# Substitutions in a minibinder against a DUF2796 domain-containing protein

The target is a DUF2796 domain-containing protein from Roseobacteraceae.

Target sequence: MKVTVLTAFALSAAGAALAQDMHQHDAHVHGRGALDIAVEGENILMELRAPGADIVGFEYPAREIEEKAAVAVALNLLSNPEDLFVLDAAAGCGFVAAEAELHGKKTQDDAQERDDDDKTELADSAEAGGHSEFHAEFVLSCDHIERLKTISLNYFKAFERAEALEVQAISDKGSFSAELTRDAPVLKLEGRI

Starting binder sequence: MKYFAILIFDDNEYELYENLTLEEVLEILEEGELAIIIEADEDEDDDDDDYDDFDMKMIRLPGYNLYLAEVTYGDRTYRSFWYDGENVFRRVR

Backbone model:
Amino acid sequence: MKVTVLTAFALSAAGAALAQDMHQHDAHVHGRGALDIAVEGENILMELRAPGADIVGFEYPAREIEEKAAVAVALNLLSNPEDLFVLDAAAGCGFVAAEAELHGKKTQDDAQERDDDDKTELADSAEAGGHSEFHAEFVLSCDHIERLKTISLNYFKAFERAEALEVQAISDKGSFSAELTRDAPVLKLEGRI
Amino acid sequence: MKYFAILIFDDNEYELYENLTLEEVLEILEEGELAIIIEADEDEDDDDDDYDDFDMKMIRLPGYNLYLAEVTYGDRTYRSFWYDGENVFRRVR
């Protein structure tokens, strides 16, 4: 019972939640978020997913008041997408809806019997519920979408811990992907939508 | 029961207020800035798992100058609603 391995065991973090949520493992590389874009007619739908580490600097559940405030401030920033994404004015695009939420580790799933099934040693950085993800959705309507050539991001300025966004875009002209970074924060759309 | 308020201004600046009574919250809501109100969890029961479950969602409809924040804290849900300079705060549980 002298269980040195039990440092992780003492933290036993009820990390059992890790074993269950296969569909919620998007974009979980710190510094790298995902931006999905769908263009349909004069409308653009955007979906942003970013690790909690990128947005608020932590991924455990917010407990302290300062942590809860950081979450609230971040969600407000994400709910003002015109401050994060700059589209060509000639296209006449406006945001008509924005939704942002924090997706945390689910509070226990009650399945405590699997408390060490796959819990290898990679979990020392993700102790008790170590993953959270911000999820934002935006709807845009454009008067002249054919004039939209670029989307420039202030996202990296707003979230200093974010390093890259992996973009997936689809329209009736097909699909493409791109990587945007702090040093190259411009998505080129001309000829692709 | 204590509350925490985040007032968010048009220039993306904010102010944090701590240890508010409900009366103080109501005074803040009358100021007309976007206010997100969070209940402090100091008085939760001993079950650590339940009081750590803080989630939040924010919805904005720019064409109506409207914000809705929904805060879930354990098994309680609160909504802050800001419309054209007026706040409403209510527990929805």

All structures and binding effects described here are computed, not measured.

## R60H/D75N

Binder Arg60, on strand 4, hydrogen-bonds to target Ser79 and Asn80, pairs backbones with Ala98 and forms a salt bridge with Glu82. Binder Asp75, in a loop, makes no steady contact.

The mutant outperforms the starting design in silico and becomes the reference, the design on which further substitutions are made. His60 loses the salt bridge but keeps the hydrogen bonds, and binder Tyr67 now packs against target Asn80. The charge pair appears dispensable, although neither substitution is tested alone.

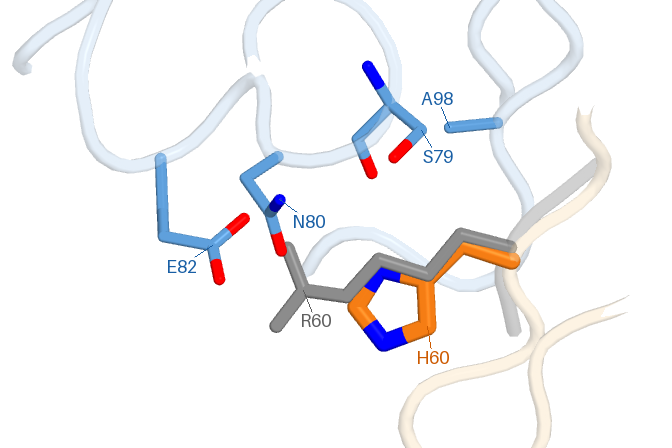
R60H near target Ser79, Asn80, Glu82 and Ala98, with the old side chain gray, the new one orange and target residues blue. These views use one predicted model apiece and draw its polar contacts as dashes; the description keeps to bonds found in a majority of the models.

## D41E/E42D/D52F

Binder Asp41, Glu42 and Asp52 are loop residues with no lasting target contact. In silico, the mutant greatly underperforms the reference and is discarded. No reliable complex is predicted, which the contacts do not explain.

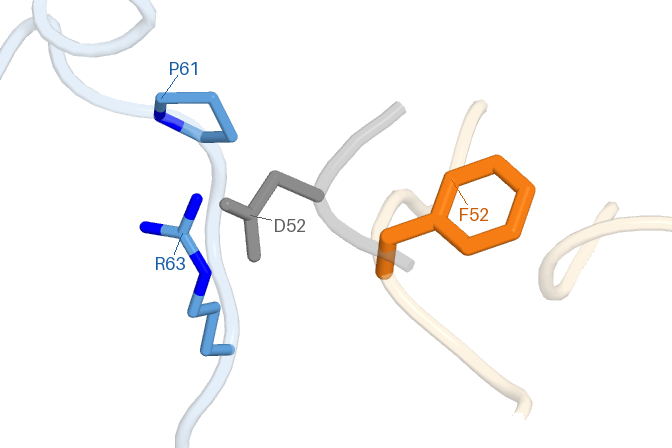
D52F with target Pro61 and Arg63.

## D52F/M58I/L61D

On binder strand 4, Met58 rests against target Leu75, Asn76 and Ser79 and pairs backbones with Ala100. Binder Leu61 touches target Ala97, while binder Asp52 has no steady partner.

This combination underperforms by a wide margin in silico, without a dependable binding mode, and the reference stands. A carboxylate beside target Ala97 may be costly, but the three effects cannot be separated.

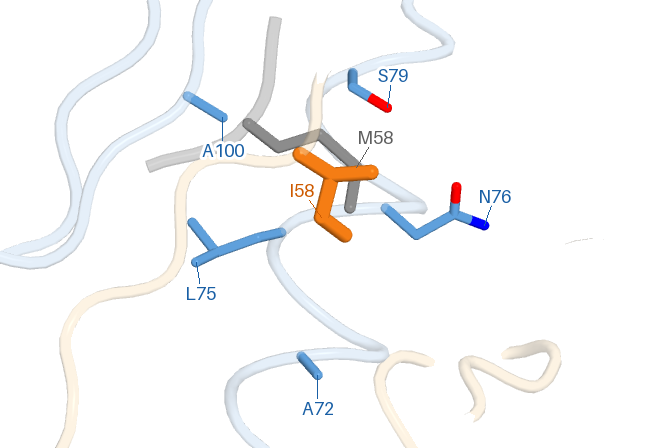
M58I overlaid on the reference pose, with target Ala72, Leu75, Asn76, Ser79 and Ala100.

## E18R/I36A

Binder loop residue Glu18 touches target Ile65 and lies near the like-charged Glu66. Binder Ile36, on strand 3, grazes target Ala72.

The pair underperforms severely in silico and is dropped. Its placement is uncertain, although reversing the charge should relieve repulsion. Shortening Ile36 may weaken the binder's own packing.

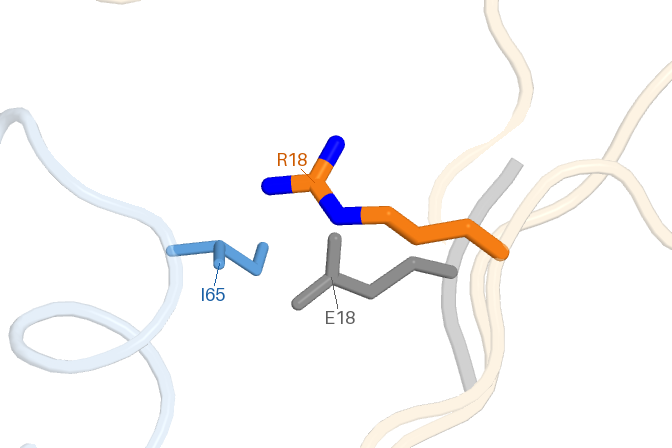
E18R beside target Ile65.

## E18K/L66F

Binder Glu18, near target Ile65 and Glu66, changes together with binder Leu66, a strand 5 residue without steady target contact. The mutant strongly underperforms in silico, leaving the reference in place. No convincing complex emerges. Either a positive charge at position 18 is unhelpful, or the accompanying substitutions mask its benefit.

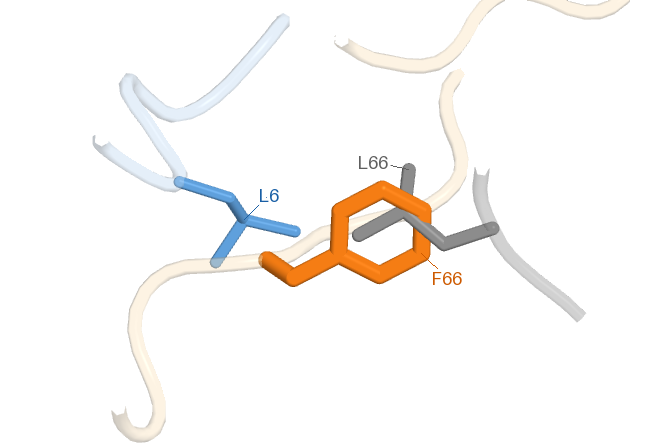
L66F overlaid on the reference pose, with target Leu6.

## F4H/I8L/L68R

On binder strand 1, Phe4 contacts target Ile65 and Lys68, and Ile8 contacts target Asn76. Binder Leu68, on strand 5, has no steady target partner.

In silico the mutant underperforms heavily and is set aside. It cannot be placed with confidence, perhaps because polar residues at positions 4 and 68 disturb interface packing or the fold.

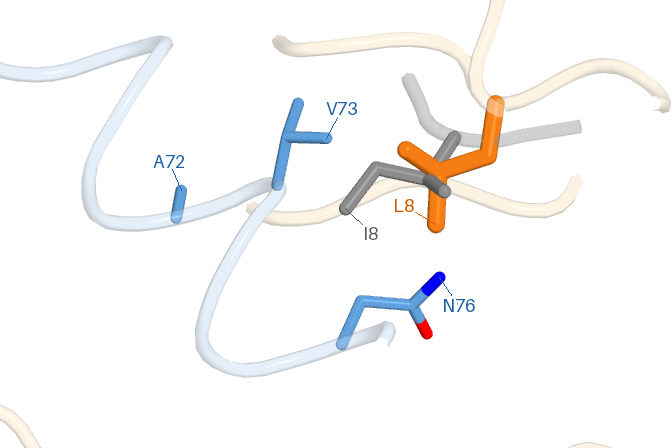
I8L with target Ala72, Val73 and Asn76.

## Y51E/M56F

Binder loop residue Tyr51 lies against target Arg63. Binder Met56, on strand 4, contacts target Ala72 and Leu75 and pairs backbones with Leu102.

The reference is retained, as this mutant greatly underperforms in silico and has no well-defined pose. A rigid ring may not fit where flexible methionine does, and losing the tyrosine may also matter.

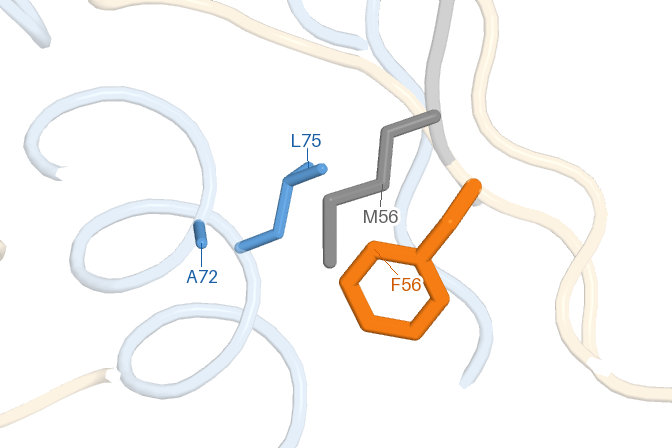
M56F overlaid on the reference pose, with target Ala72 and Leu75.

## M56E/Y67F

Binder Met56 sits against target Ala72 and Leu75, while binder Tyr67, on strand 5, hydrogen-bonds to target Asn80. The double mutant underperforms sharply in silico and is not kept. No trustworthy pose results. Glutamate would bring charge to a nonpolar patch and phenylalanine lacks the hydrogen-bonding hydroxyl, so either could be responsible.

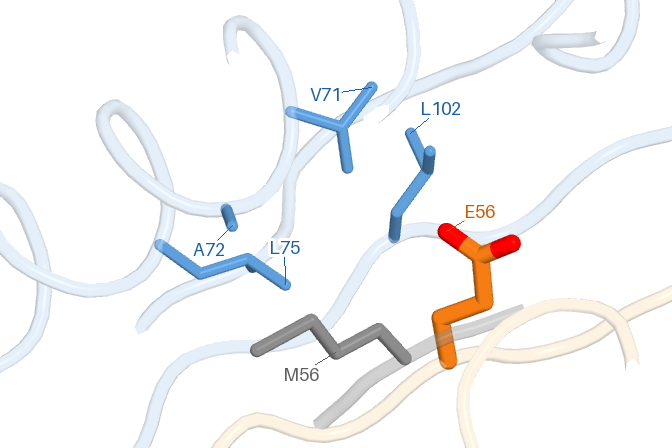
M56E with target Val71, Ala72, Leu75 and Leu102.

## F4N/D53I/H60Y

Binder Phe4 touches target Ile65 and Lys68, and binder His60 hydrogen-bonds to target Ser79, Asn80 and Ala98. Asp53, in a binder loop, makes no regular contact.

By a large margin, the mutant underperforms in silico and is discarded. Its binding mode is unresolved. Plausible causes include lost hydrophobic surface at position 4 and altered hydrogen-bond geometry at position 60.

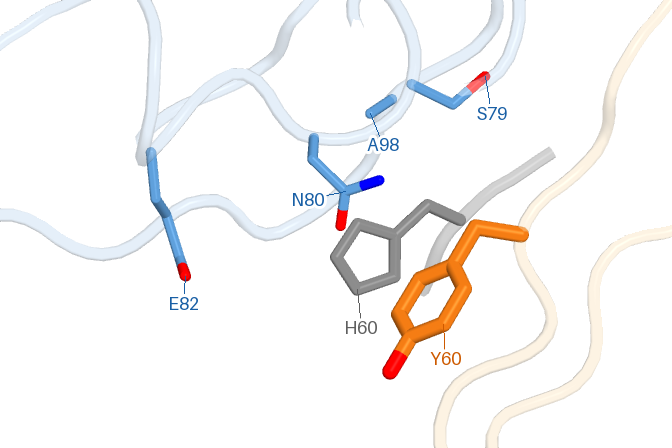
H60Y with target Ser79, Asn80, Glu82 and Ala98.

## D52F/Y73Q

Binder Asp52 has no steady partner, and binder Tyr73, on strand 5, hydrogen-bonds to target Lys68. This mutant greatly outperforms the reference in silico and replaces it.

The binder shifts, and Phe52 settles against target Tyr60, Pro61, Gly104, Lys105, Lys106 and Ser132. Gln73 only brushes target Lys68. Binder Ile36 now packs against target Ala72, while binder Glu18 leaves target Ile65. The new aromatic packing is a likely contributor, but D52F also occurs in two discarded mutants, and Y73Q may help permit the shift.

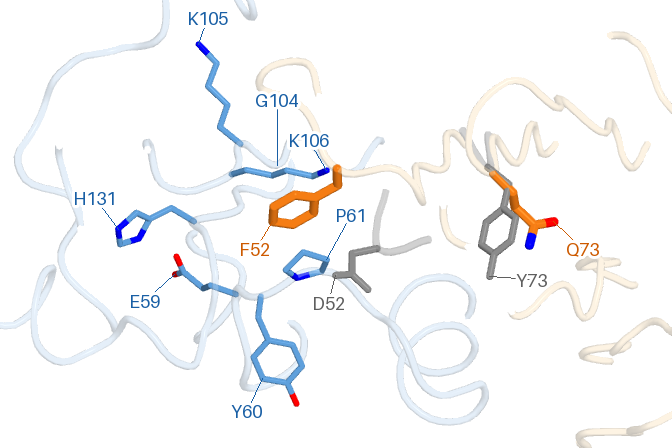
D52F/Y73Q, with the old binder overlaid on the new pose, near target Tyr60, Pro61, Gly104, Lys105 and Lys106.

## I8L/I59M

Binder Ile8 now contacts target Val73 and Asn76, and binder Ile59, on strand 4, lies against target Glu99. Outperforming the reference in silico, the mutant is carried forward.

Leu8 keeps both contacts and adds target Ala72, whereas Met59 only skims target Ala98 and Glu99. Binder Ile6 takes over from Ile36 against target Ala72, and binder Tyr51 reaches target Lys106. Binder Glu18 moves away from target Glu66. Leucine's shape may suit the target helix, though its effect is not isolated.

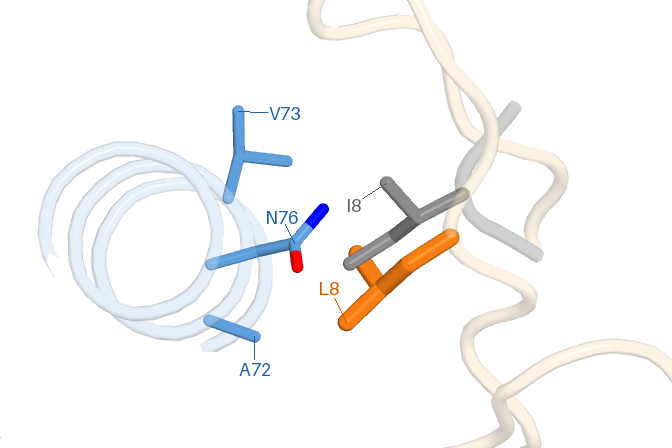
I8L beside target Ala72, Val73 and Asn76.

## E42D/M58I/S80T

Binder Met58 contacts target Leu75, Asn76, Ser79 and Ala100. Binder Glu42, in a loop, and Ser80, on strand 6, have no steady target contacts. In silico, the mutant outperforms the reference and takes its place.

Ile58 keeps the same partners, and Asp42 and Thr80 gain none. Binder Phe54 loses target Val71, and binder Glu18 again nears target Glu66. These contacts do not explain the gain, but β-branched isoleucine and threonine may stabilize their strands. With E42D, D52F and M58I all accepted, D41E and L61D become the likelier liabilities in the earlier mutants, although the background differs.

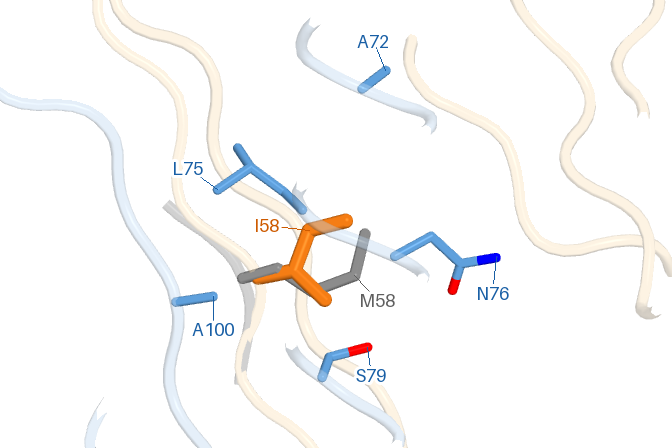
M58I with target Ala72, Leu75, Asn76, Ser79 and Ala100.

## I58M/H60R

Binder Ile58 lies against target Leu75, Asn76 and Ser79, and binder His60 hydrogen-bonds to target Ser79 and Asn80. Both pair with the target strand, and both revert here to their starting identities.

The mutant underperforms drastically in silico, so the reference is unchanged. The binder moves, neither residue holds a steady contact, and the links from binder Ile6 to target Ala72 and binder Tyr67 to target Asn80 are lost. Because Met58 and Arg60 both engage the target in the starting design, their effect probably depends on the intervening substitutions.

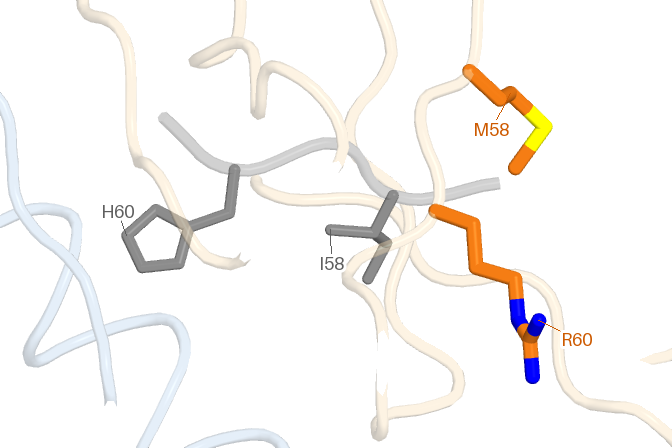
I58M/H60R, with the old binder overlaid on the new pose and no target residue near enough to draw.

## L8N/M56R/P62D

Binder Leu8 touches target Ala72, Val73 and Asn76, and binder Met56 touches target Val71, Ala72 and Leu75. Binder loop residue Pro62 rests on target Phe95.

This set strongly underperforms in silico and is dropped. No reliable complex forms in the prediction, plausibly because polar or charged groups replace nonpolar packing at all three sites.

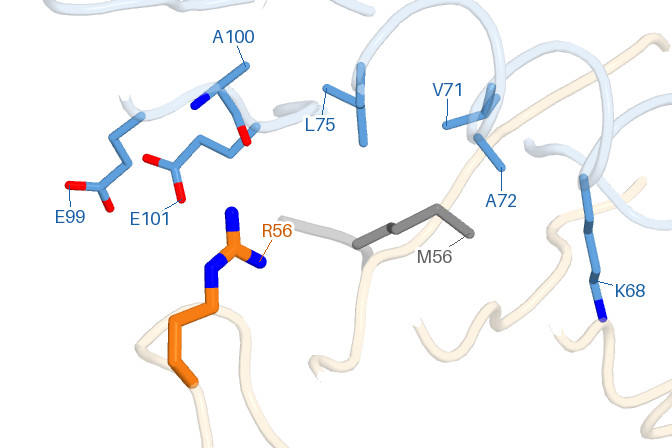
M56R overlaid on the reference pose, with target residues including Lys68, Val71, Ala72 and Leu75.

## F9D/F52R

Binder Phe9, on strand 1, lightly touches target Asn76, and binder Phe52 now sits against target Pro61, Leu102 and Gly104. In silico the mutant greatly underperforms the reference, which is kept. Its position on the target is uncertain. Arginine may be a poor substitute for the aromatic ring, and Asp9 may destabilize the binder's sheet.

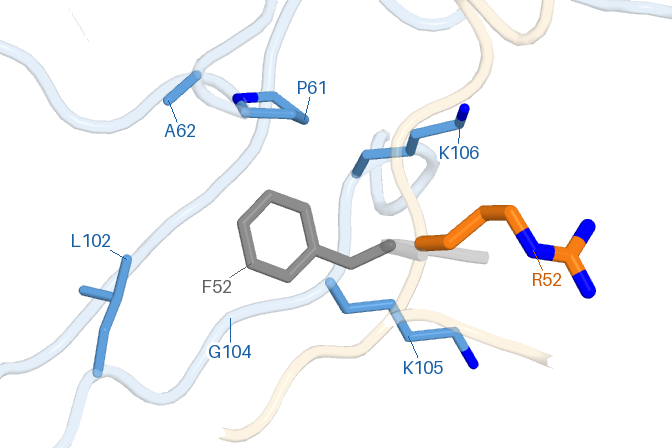
F52R overlaid on the reference pose, with target Pro61, Ala62, Leu102, Gly104, Lys105 and Lys106.

## R60H/D75N/D52F/Y73Q/I8L/I59M/E42D/M58I/S80T

The best design carries these nine substitutions. It far outperforms the starting design in silico, and its interface is predicted with confidence.

Final binder sequence: MKYFAILLFDDNEYELYENLTLEEVLEILEEGELAIIIEADDDEDDDDDDYFDFDMKIMHLPGYNLYLAEVTQGNRTYRTFWYDGENVFRRVR

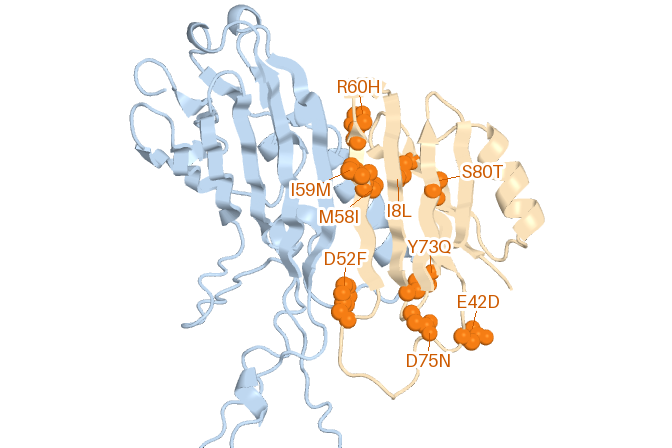
The final complex, with the target pale blue, the binder pale orange and side chains that differ from the start as orange spheres.

The predictions favor a binder strand whose positions 56, 58 and 60 pair backbones with target Leu102, Ala100 and Ala98 while their side chains meet the adjacent target helix. In the final background, they favor flexible, nonpolar methionine at 56, isoleucine at 58 and histidine at 60. Binder His60 and Tyr67 hydrogen-bond to target Asn80, and binder Lys57 forms a salt bridge with target Glu99.

Around this strand, the predictions favor hydrophobic coverage. Binder Phe4, Ile6, Leu8, Tyr14, Leu16, Ile38 and Phe54 line the target helix from Ile65 to Asn76. An aromatic ring at binder position 52 meets target Pro61, Leu102 and Gly104, and binder Leu61 and Pro62 cover target Ala97 and Phe95.

The predictions disfavor mutants with charged or aromatic residues at binder position 56, polar residues at 4 or 8, aspartate at 9 or 61, or arginine at 52. Mutants that reverse the charge at 18 also fare poorly. Every substitution is tested alongside others, so each of these preferences remains an inference.